User: Which surface does my nanobody cover on this putative non-specific serine/threonine protein kinase from Rosoideae?

Target: MPTLFLHFFLFLFTTTVTNLIPVVHSNYIEAQQQSLLHFKKSLDVTHSNPTKLITWNSSTDCCSWLGVTCSTNGRVVGLDLSGEHFSNRNIDNSSSLFQLQHLQSLNLAYNNFLGSSIPSAIEKLANLRYLNLSEAFFFWANSH

Nanobody: EVQLVESGGGLVQAGGSLRLSCVASGITISGRLMAWYRQPPGNERDWVATILRENTFYADSVKGRFTVSRDNAKNTLYLQMNSLEPEDTATYYCWDLRSNIWGQGTLVTVSS

Predicted starting complex, target first:
């Protein structure tokens, strides 16, 4: 009888902890995943050979994706898409990138954002500590 | 009306220093995201440095040599440029994110 009770108690504890952990984790991991996938969808990769973006999909945890860094609490704190050579003409204030409010590090260097301006929503990234826009080609020649 | 007016450009020998100024009117620059961009002759306008609140960010090509700062009392943004290289030759522009206003630019020429 002690063995059955211990097994039942362990089952209930494991089930409860497991369910609580995925639910809490899902609440912001799913929102972060959807924000990143929506951002990915806005990017033009027709002339690129992406090495990081190919790991981004709806069946995996966004904290496991190349170019994505999460805190120990599962918050996205870093985004490194440098050197993917993609282009995007439609980054604006509605971009889901700016919903990642825990972001501390943003690297978009060595890509082609020709014809785009940096949206004012970037100021919403209150925790930003690192930013690299080297050769990202925001504000190309016909923006004065 | 919002205006940004750059000054401090000129001719300097490689290894030299310059400080660019950007005086703002029509806005208060405190805490805002502001940036320096540069356009080399015949090339794209390229990012140099950003200031947002108390944090500063730099392009790889200028990190360690350039410093962006602001004086809120003078409503002025600065770019201190040290160890200048011929590749730093460009027209330098001040930019304010919220207004999306650019200055007229100030030319920096670095001779070898």
């Amino acid at each position: 009888m002690p063995t059955l009770f211990l097994h039942f108690f362990l089952f209930l504890f494991t089930t409860t902890v497991t369910n609580l952990i995925p639910v809490v984790h899902s609440n912001y991991i799913e929102a972060q995943q959807q924000s990143l996938l929506h951002f990915k969808k806005s990017l033009d990769v027709t002339h690129s050979n992406p090495t990081k973006l190919i790991t981004w999909n709806s069946s995996t945890d966004c904290c496991s994706w190349l170019g994505v860094t999460c805190s120990t609490n599962g918050r996205v704190v870093g985004l490194d898409l440098s050197g993917e050579h993609f282009s995007n003409r439609n980054i604006d204030n509605s971009s889901s990138l700016f919903q990642l409010q825990h972001l501390q590090s943003l690297n978009l260097a060595y890509n082609n954002f020709l014809g785009s301006s940096i949206p004012s929503a970037i100021e919403k990234l209150a925790n930003l500590r690192y930013l690299n826009l080297s050769e990202a080609f925001f504000f190309w020649a016909n923006s004065h | 009306e919002v205006q940004l007016v750059e000054s401090g450009g000129g001719l300097v020998q490689a290894g030299g220093s310059l400080r660019l100024s950007c005086v703002a009117s029509g806005i208060t620059i405190s805490g805002r995201l502001m940036a320096w961009y540069r356009q080399p002759p015949g090339n794209e306008r390229d990012w140099v440095a950003t200031i947002l609140r108390e944090n500063t960010f730099y392009a790889d090509s200028v990190k360690g040599r350039f410093t962006v700062s602001r004086d809120n009392a003078k409503n002025t943004l600065y770019l201190q440029m040290n160890s200048l290289e011929p590749e730093d030759t460009a027209t330098y522009y001040c930019w304010d994110l919220r207004s999306n206003i650019w200055g007229q630019g100030t030319l920096v020429t670095v001779s070898s």

Expert: It covers a short helix, a strand and neighbouring loops. Binder L33, L97 and R98 gather around the target's helical E123, while binder W47 and F57 lie along target residues L128 to L133. All structures and binding changes here are computed, not measured.

User: Would L33P+F57H+Y58F be a gain or a loss for binding?

Expert: A large predicted loss, with no reliable pose. Binder L33 has a backbone hydrogen bond to target E123, and F57 covers target L128 to L131. Proline lacks a backbone NH and histidine is more polar, so either could hurt.

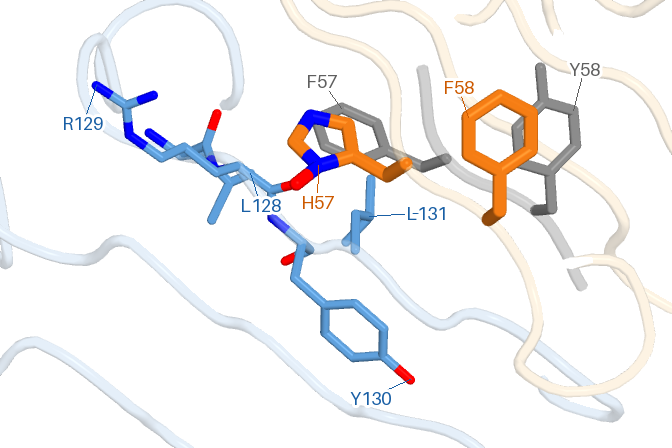
F57H+Y58F near target L128 to L131, with old side chains gray, new ones orange and target residues blue. Only one of the repeated predictions is pictured each time, with dashes for its possible hydrogen bonds; only those that persist from model to model count as bonds in the text.

User: Would R32K+N55D+L97W be preferred over the incumbent?

Expert: No, the incumbent is predicted to bind far better. The variant cannot be placed with confidence. Tryptophan may crowd L97's spot against target I118, S120 and E123, and aspartate may forfeit N55's hydrogen bond to the target's L128 backbone.

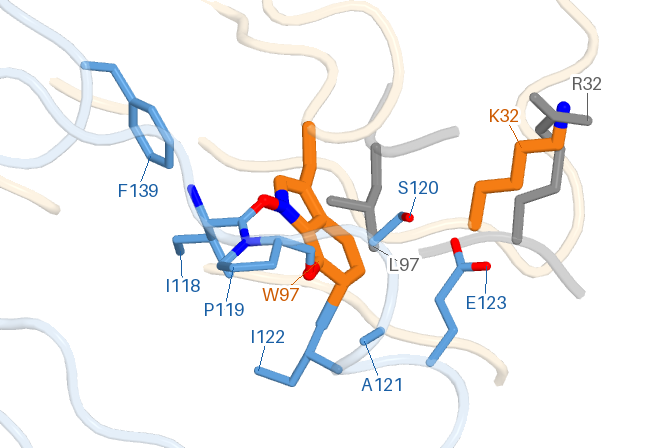
L97W+R32K near target I118, S120 and E123.

User: What's the likely effect of M34T+N100E?

Expert: Likely a gain in binding, making this the incumbent. Neither position touches the target steadily before or after, so contacts don't explain it.

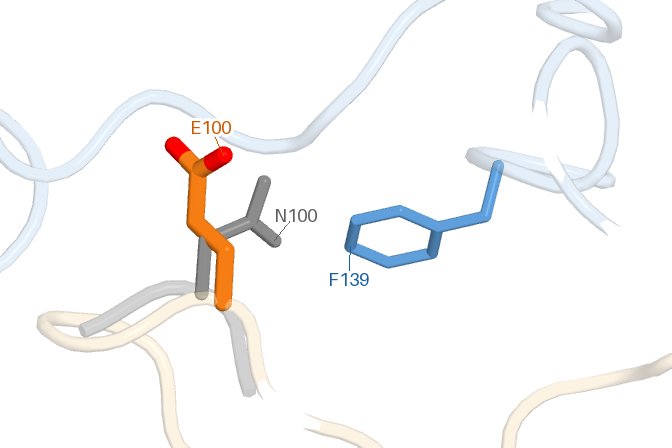
N100E with target F139.

User: Predict the outcome of F57Y+L97Y+R98N on complex formation.

Expert: It is predicted to be strongly disfavoured, with no clear binding geometry. Asparagine cannot keep R98's salt bridge to target E123, and the tyrosines may fit poorly where F57 and L97 sit.

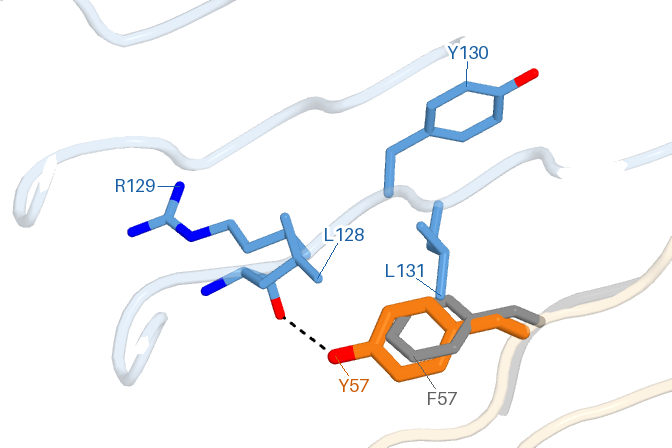
F57Y beside target L128 to L131.

User: I only have budget for variants that improve binding. Does R53I+Y58K qualify?

Expert: It doesn't; predicted binding drops sharply and the pose is uncertain. In the incumbent, CDR2's R53 hydrogen-bonds to the backbone of target E123 and L125, which isoleucine's side chain cannot do. Y58 only grazes target L131, but its replacement may matter too.

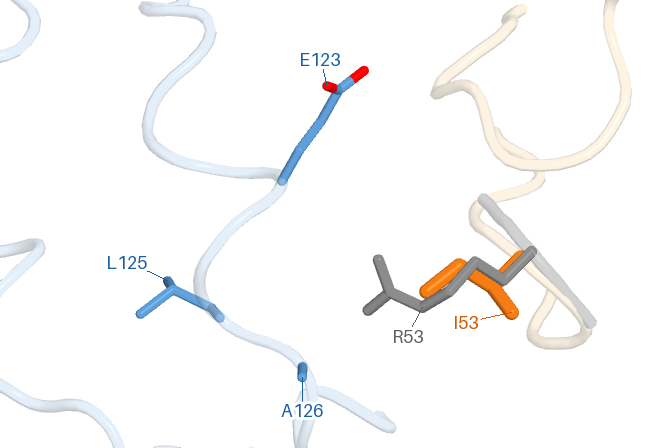
R53I near target E123, L125 and A126.

User: Is L33R+R98N a gain-of-affinity pair?

Expert: No, expected affinity falls steeply, and no dependable complex emerges. Both original residues rest against target E123. Arginine at 33 apparently cannot make up for losing leucine's packing and R98's salt bridge.

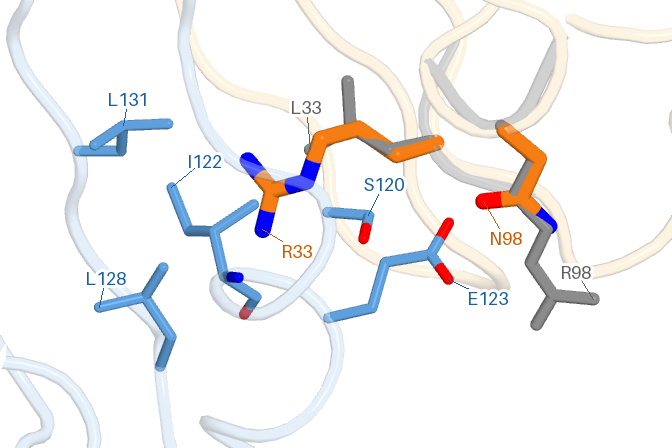
L33R+R98N, laid onto the earlier design's pose, near target I122 and E123.

User: Would R53P+A59S+L97I be a gain or a loss?

Expert: A large predicted loss. I97 still packs, now against target I118, P119 and S120, and S59 brushes target S134 as alanine does. P53 loses arginine's hydrogen bonds to the target backbone, a plausible but unisolated cause.

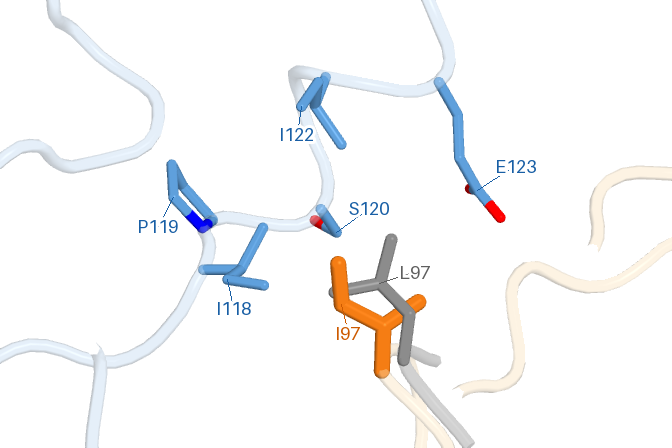
L97I beside target I118, P119 and S120.

User: Would A59V+W95R+R98G be preferred over the incumbent?

Expert: No, the incumbent is modelled to bind far better. The variant's placement is unresolved. It puts a charge where W95 meets the target's hydrophobic F139 and removes the salt bridge to target E123, both probably costly.

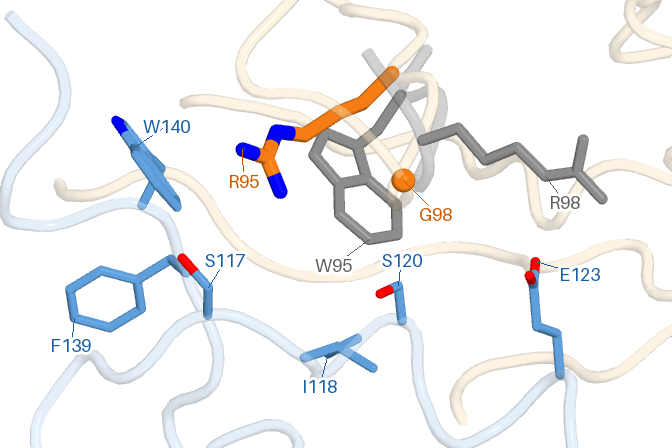
W95R+R98G near target I118, E123 and F139.

User: What's the likely effect of R53V+F57E+L97S?

Expert: Likely a large loss in binding, without a trustworthy pose. Valine lacks R53's hydrogen-bonding group, glutamate replaces the ring lying along the target strand, and serine offers less packing surface than L97. Any could contribute.

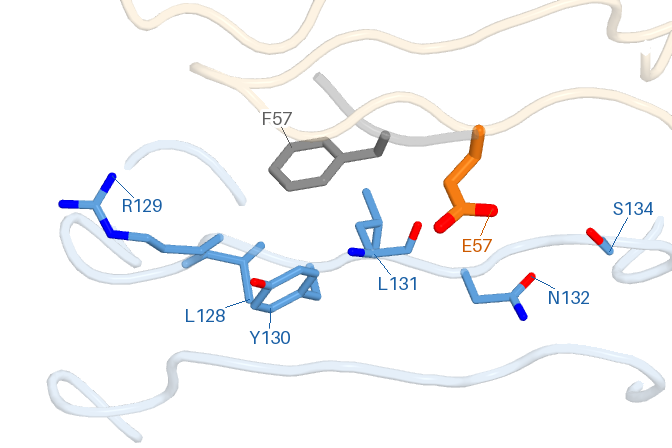
F57E beside target L128 to N132.

User: Predict how R32G+L33I+R53Q affects complex formation.

Expert: It is predicted to be strongly disfavoured, with no settled arrangement. R32 only skims target E123, but glycine may loosen CDR1. Isoleucine branches beside the backbone that bonds to E123, and glutamine may fall short of R53's reach.

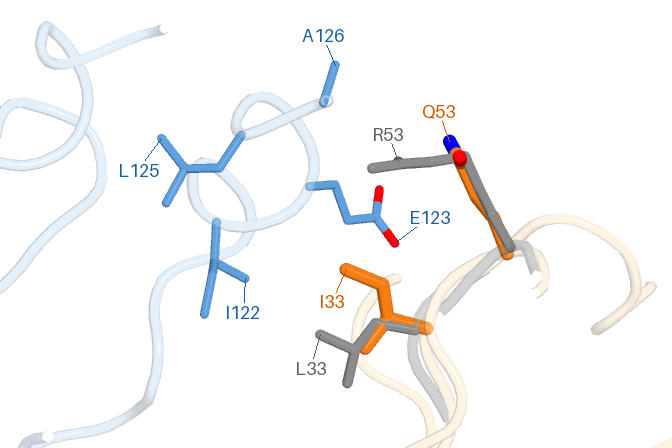
L33I+R53Q, laid onto the earlier design's pose, near target E123, L125 and A126.

User: Does L33Y+T34M+E100Q qualify for my budget?

Expert: It qualifies; predicted binding goes up. Y33 keeps the backbone bond to target E123 and adds packing against target I122, suggesting that a ring suits this helix. The restored M34 makes no steady contact, while Q100 just reaches target S117 and I118. All three carry forward, their contributions unseparated.

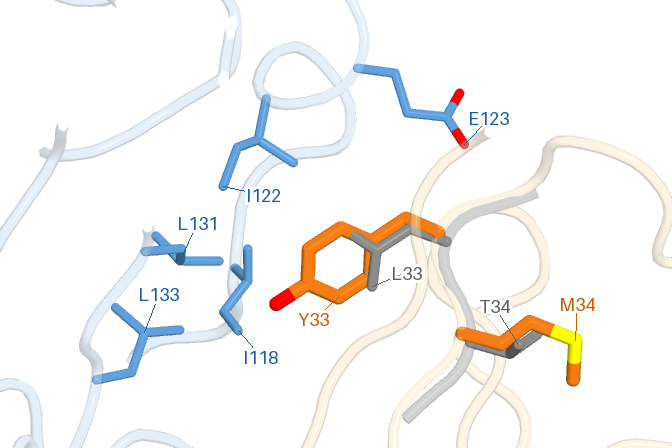
L33Y+T34M near target I118, I122 and E123.

User: Is N55T+F57H+W95F a gain-of-affinity combination?

Expert: No, computed affinity is much lower, and the pose is unreliable. Histidine again replaces F57 along the strand, and phenylalanine may not span target I118 and F139 as W95 does.

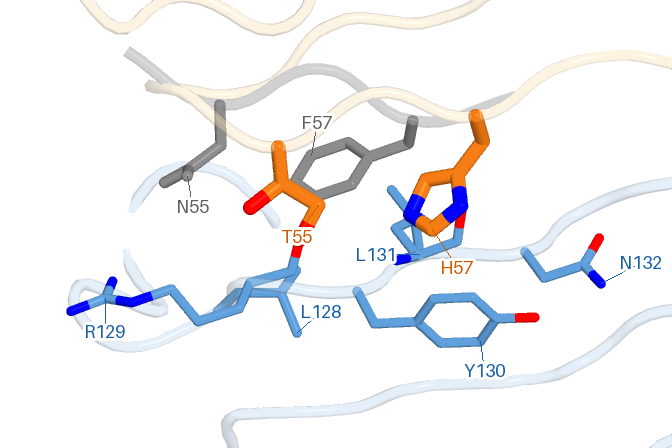
F57H+N55T beside target L128 to N132.

User: Would I29L+Y33F+L97T be a gain or a loss?

Expert: A predicted gain, giving a new incumbent. Without the hydroxyl, F33 extends its packing to the target's hydrophobic I118 and L131. T97 hydrogen-bonds to the backbone of target I118 and S120, which leucine's side chain cannot, while position 29 stays off the interface. Framework Y37, E44 and R45 also gain contacts with target F138, L114 and F139, respectively. F33 and T97 may both help.

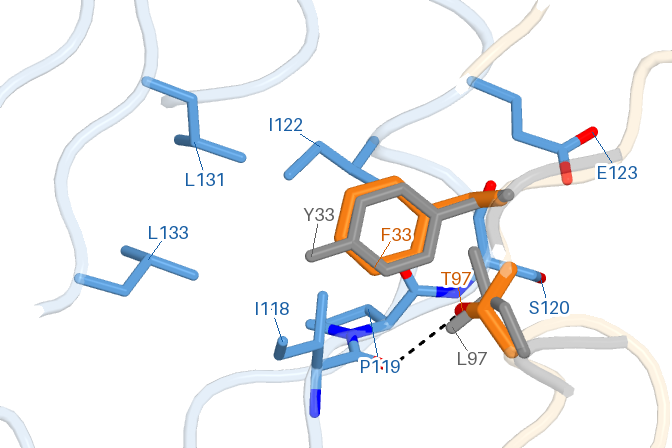
Y33F+L97T near target I118, S120, I122 and L131.

User: Would F33Y+A59G+W95V be preferred over that incumbent?

Expert: No, the incumbent is expected to bind far better. Y33 loses target I118, L131 and the backbone bond to E123, and G59 loosens contact with target S134, though V95 still meets target I118. Tyrosine features in an earlier gain, so its cost may depend on its neighbours.

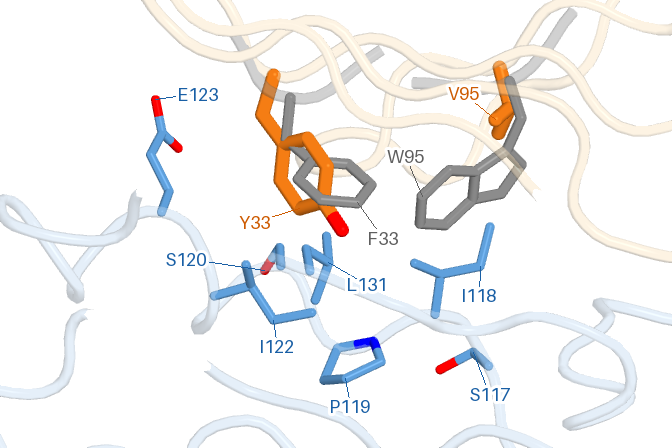
F33Y+W95V near target I118, I122 and E123.

User: What's the likely effect of R32K+F33L+R98F?

Expert: Likely a large loss in binding. L33 no longer reaches target I118 and L131, and F98 trades the salt bridge with target E123 for a glancing touch on S120. K32 remains peripheral, so the other substitutions are the likelier causes.

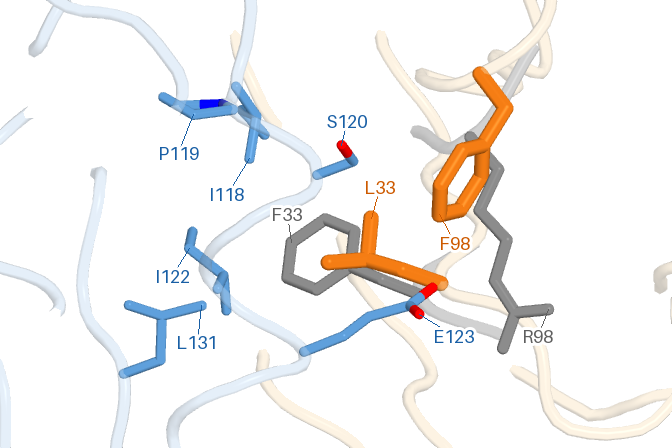
F33L+R98F near target I118, E123 and L131.

User: Predict the outcome of R32N+F33Y+Q100E on complex formation.

Expert: It is predicted to be strongly disfavoured. Y33 loses target E123 and L131, and E100 gives up Q100's hydrogen bonds to target S117 and the I118 backbone. Y33 and E100 each appear in earlier gains, so context probably matters.

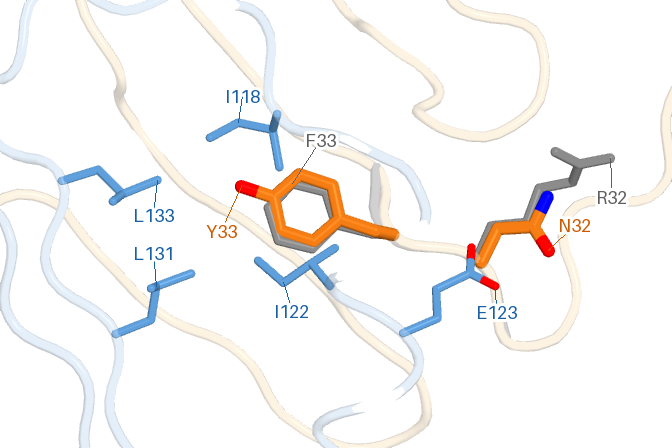
F33Y+R32N near target I118, I122 and E123.

User: Which design is best overall, and what does this target want?

Expert: The best carries I29L+L33F+L97T+N100Q and is predicted to bind far better than the start, with a confidently modelled interface.

Sequence: EVQLVESGGGLVQAGGSLRLSCVASGITLSGRFMAWYRQPPGNERDWVATILRENTFYADSVKGRFTVSRDNAKNTLYLQMNSLEPEDTATYYCWDTRSQIWGQGTLVTVSS

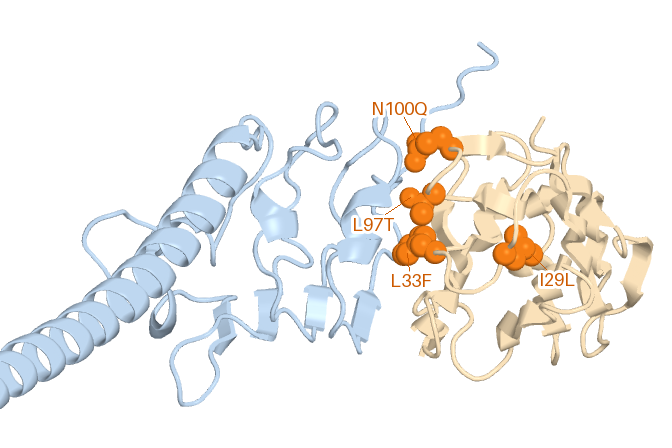
The final complex, with the target pale blue, the binder pale orange and side chains differing from the start as orange spheres.

The predictions favor phenylalanine at binder position 33, against target I118, I122 and L131, and neutral hydrogen-bonding side chains, T97 and Q100, along target S117 to S120. They favor keeping R98 paired with target E123, R53 reaching the target backbone, and aromatic F57 and W95 on the strand and target I118, respectively. Framework Y37, E44 to W47, D60 and W102 complete the interface, though no substitution tests them.

They disfavor designs that remove either arginine, put proline at 33 or 53, make 57 more polar, replace W95 or place a bulky ring at 97. Because substitutions always come in groups here, each single-position preference remains an inference.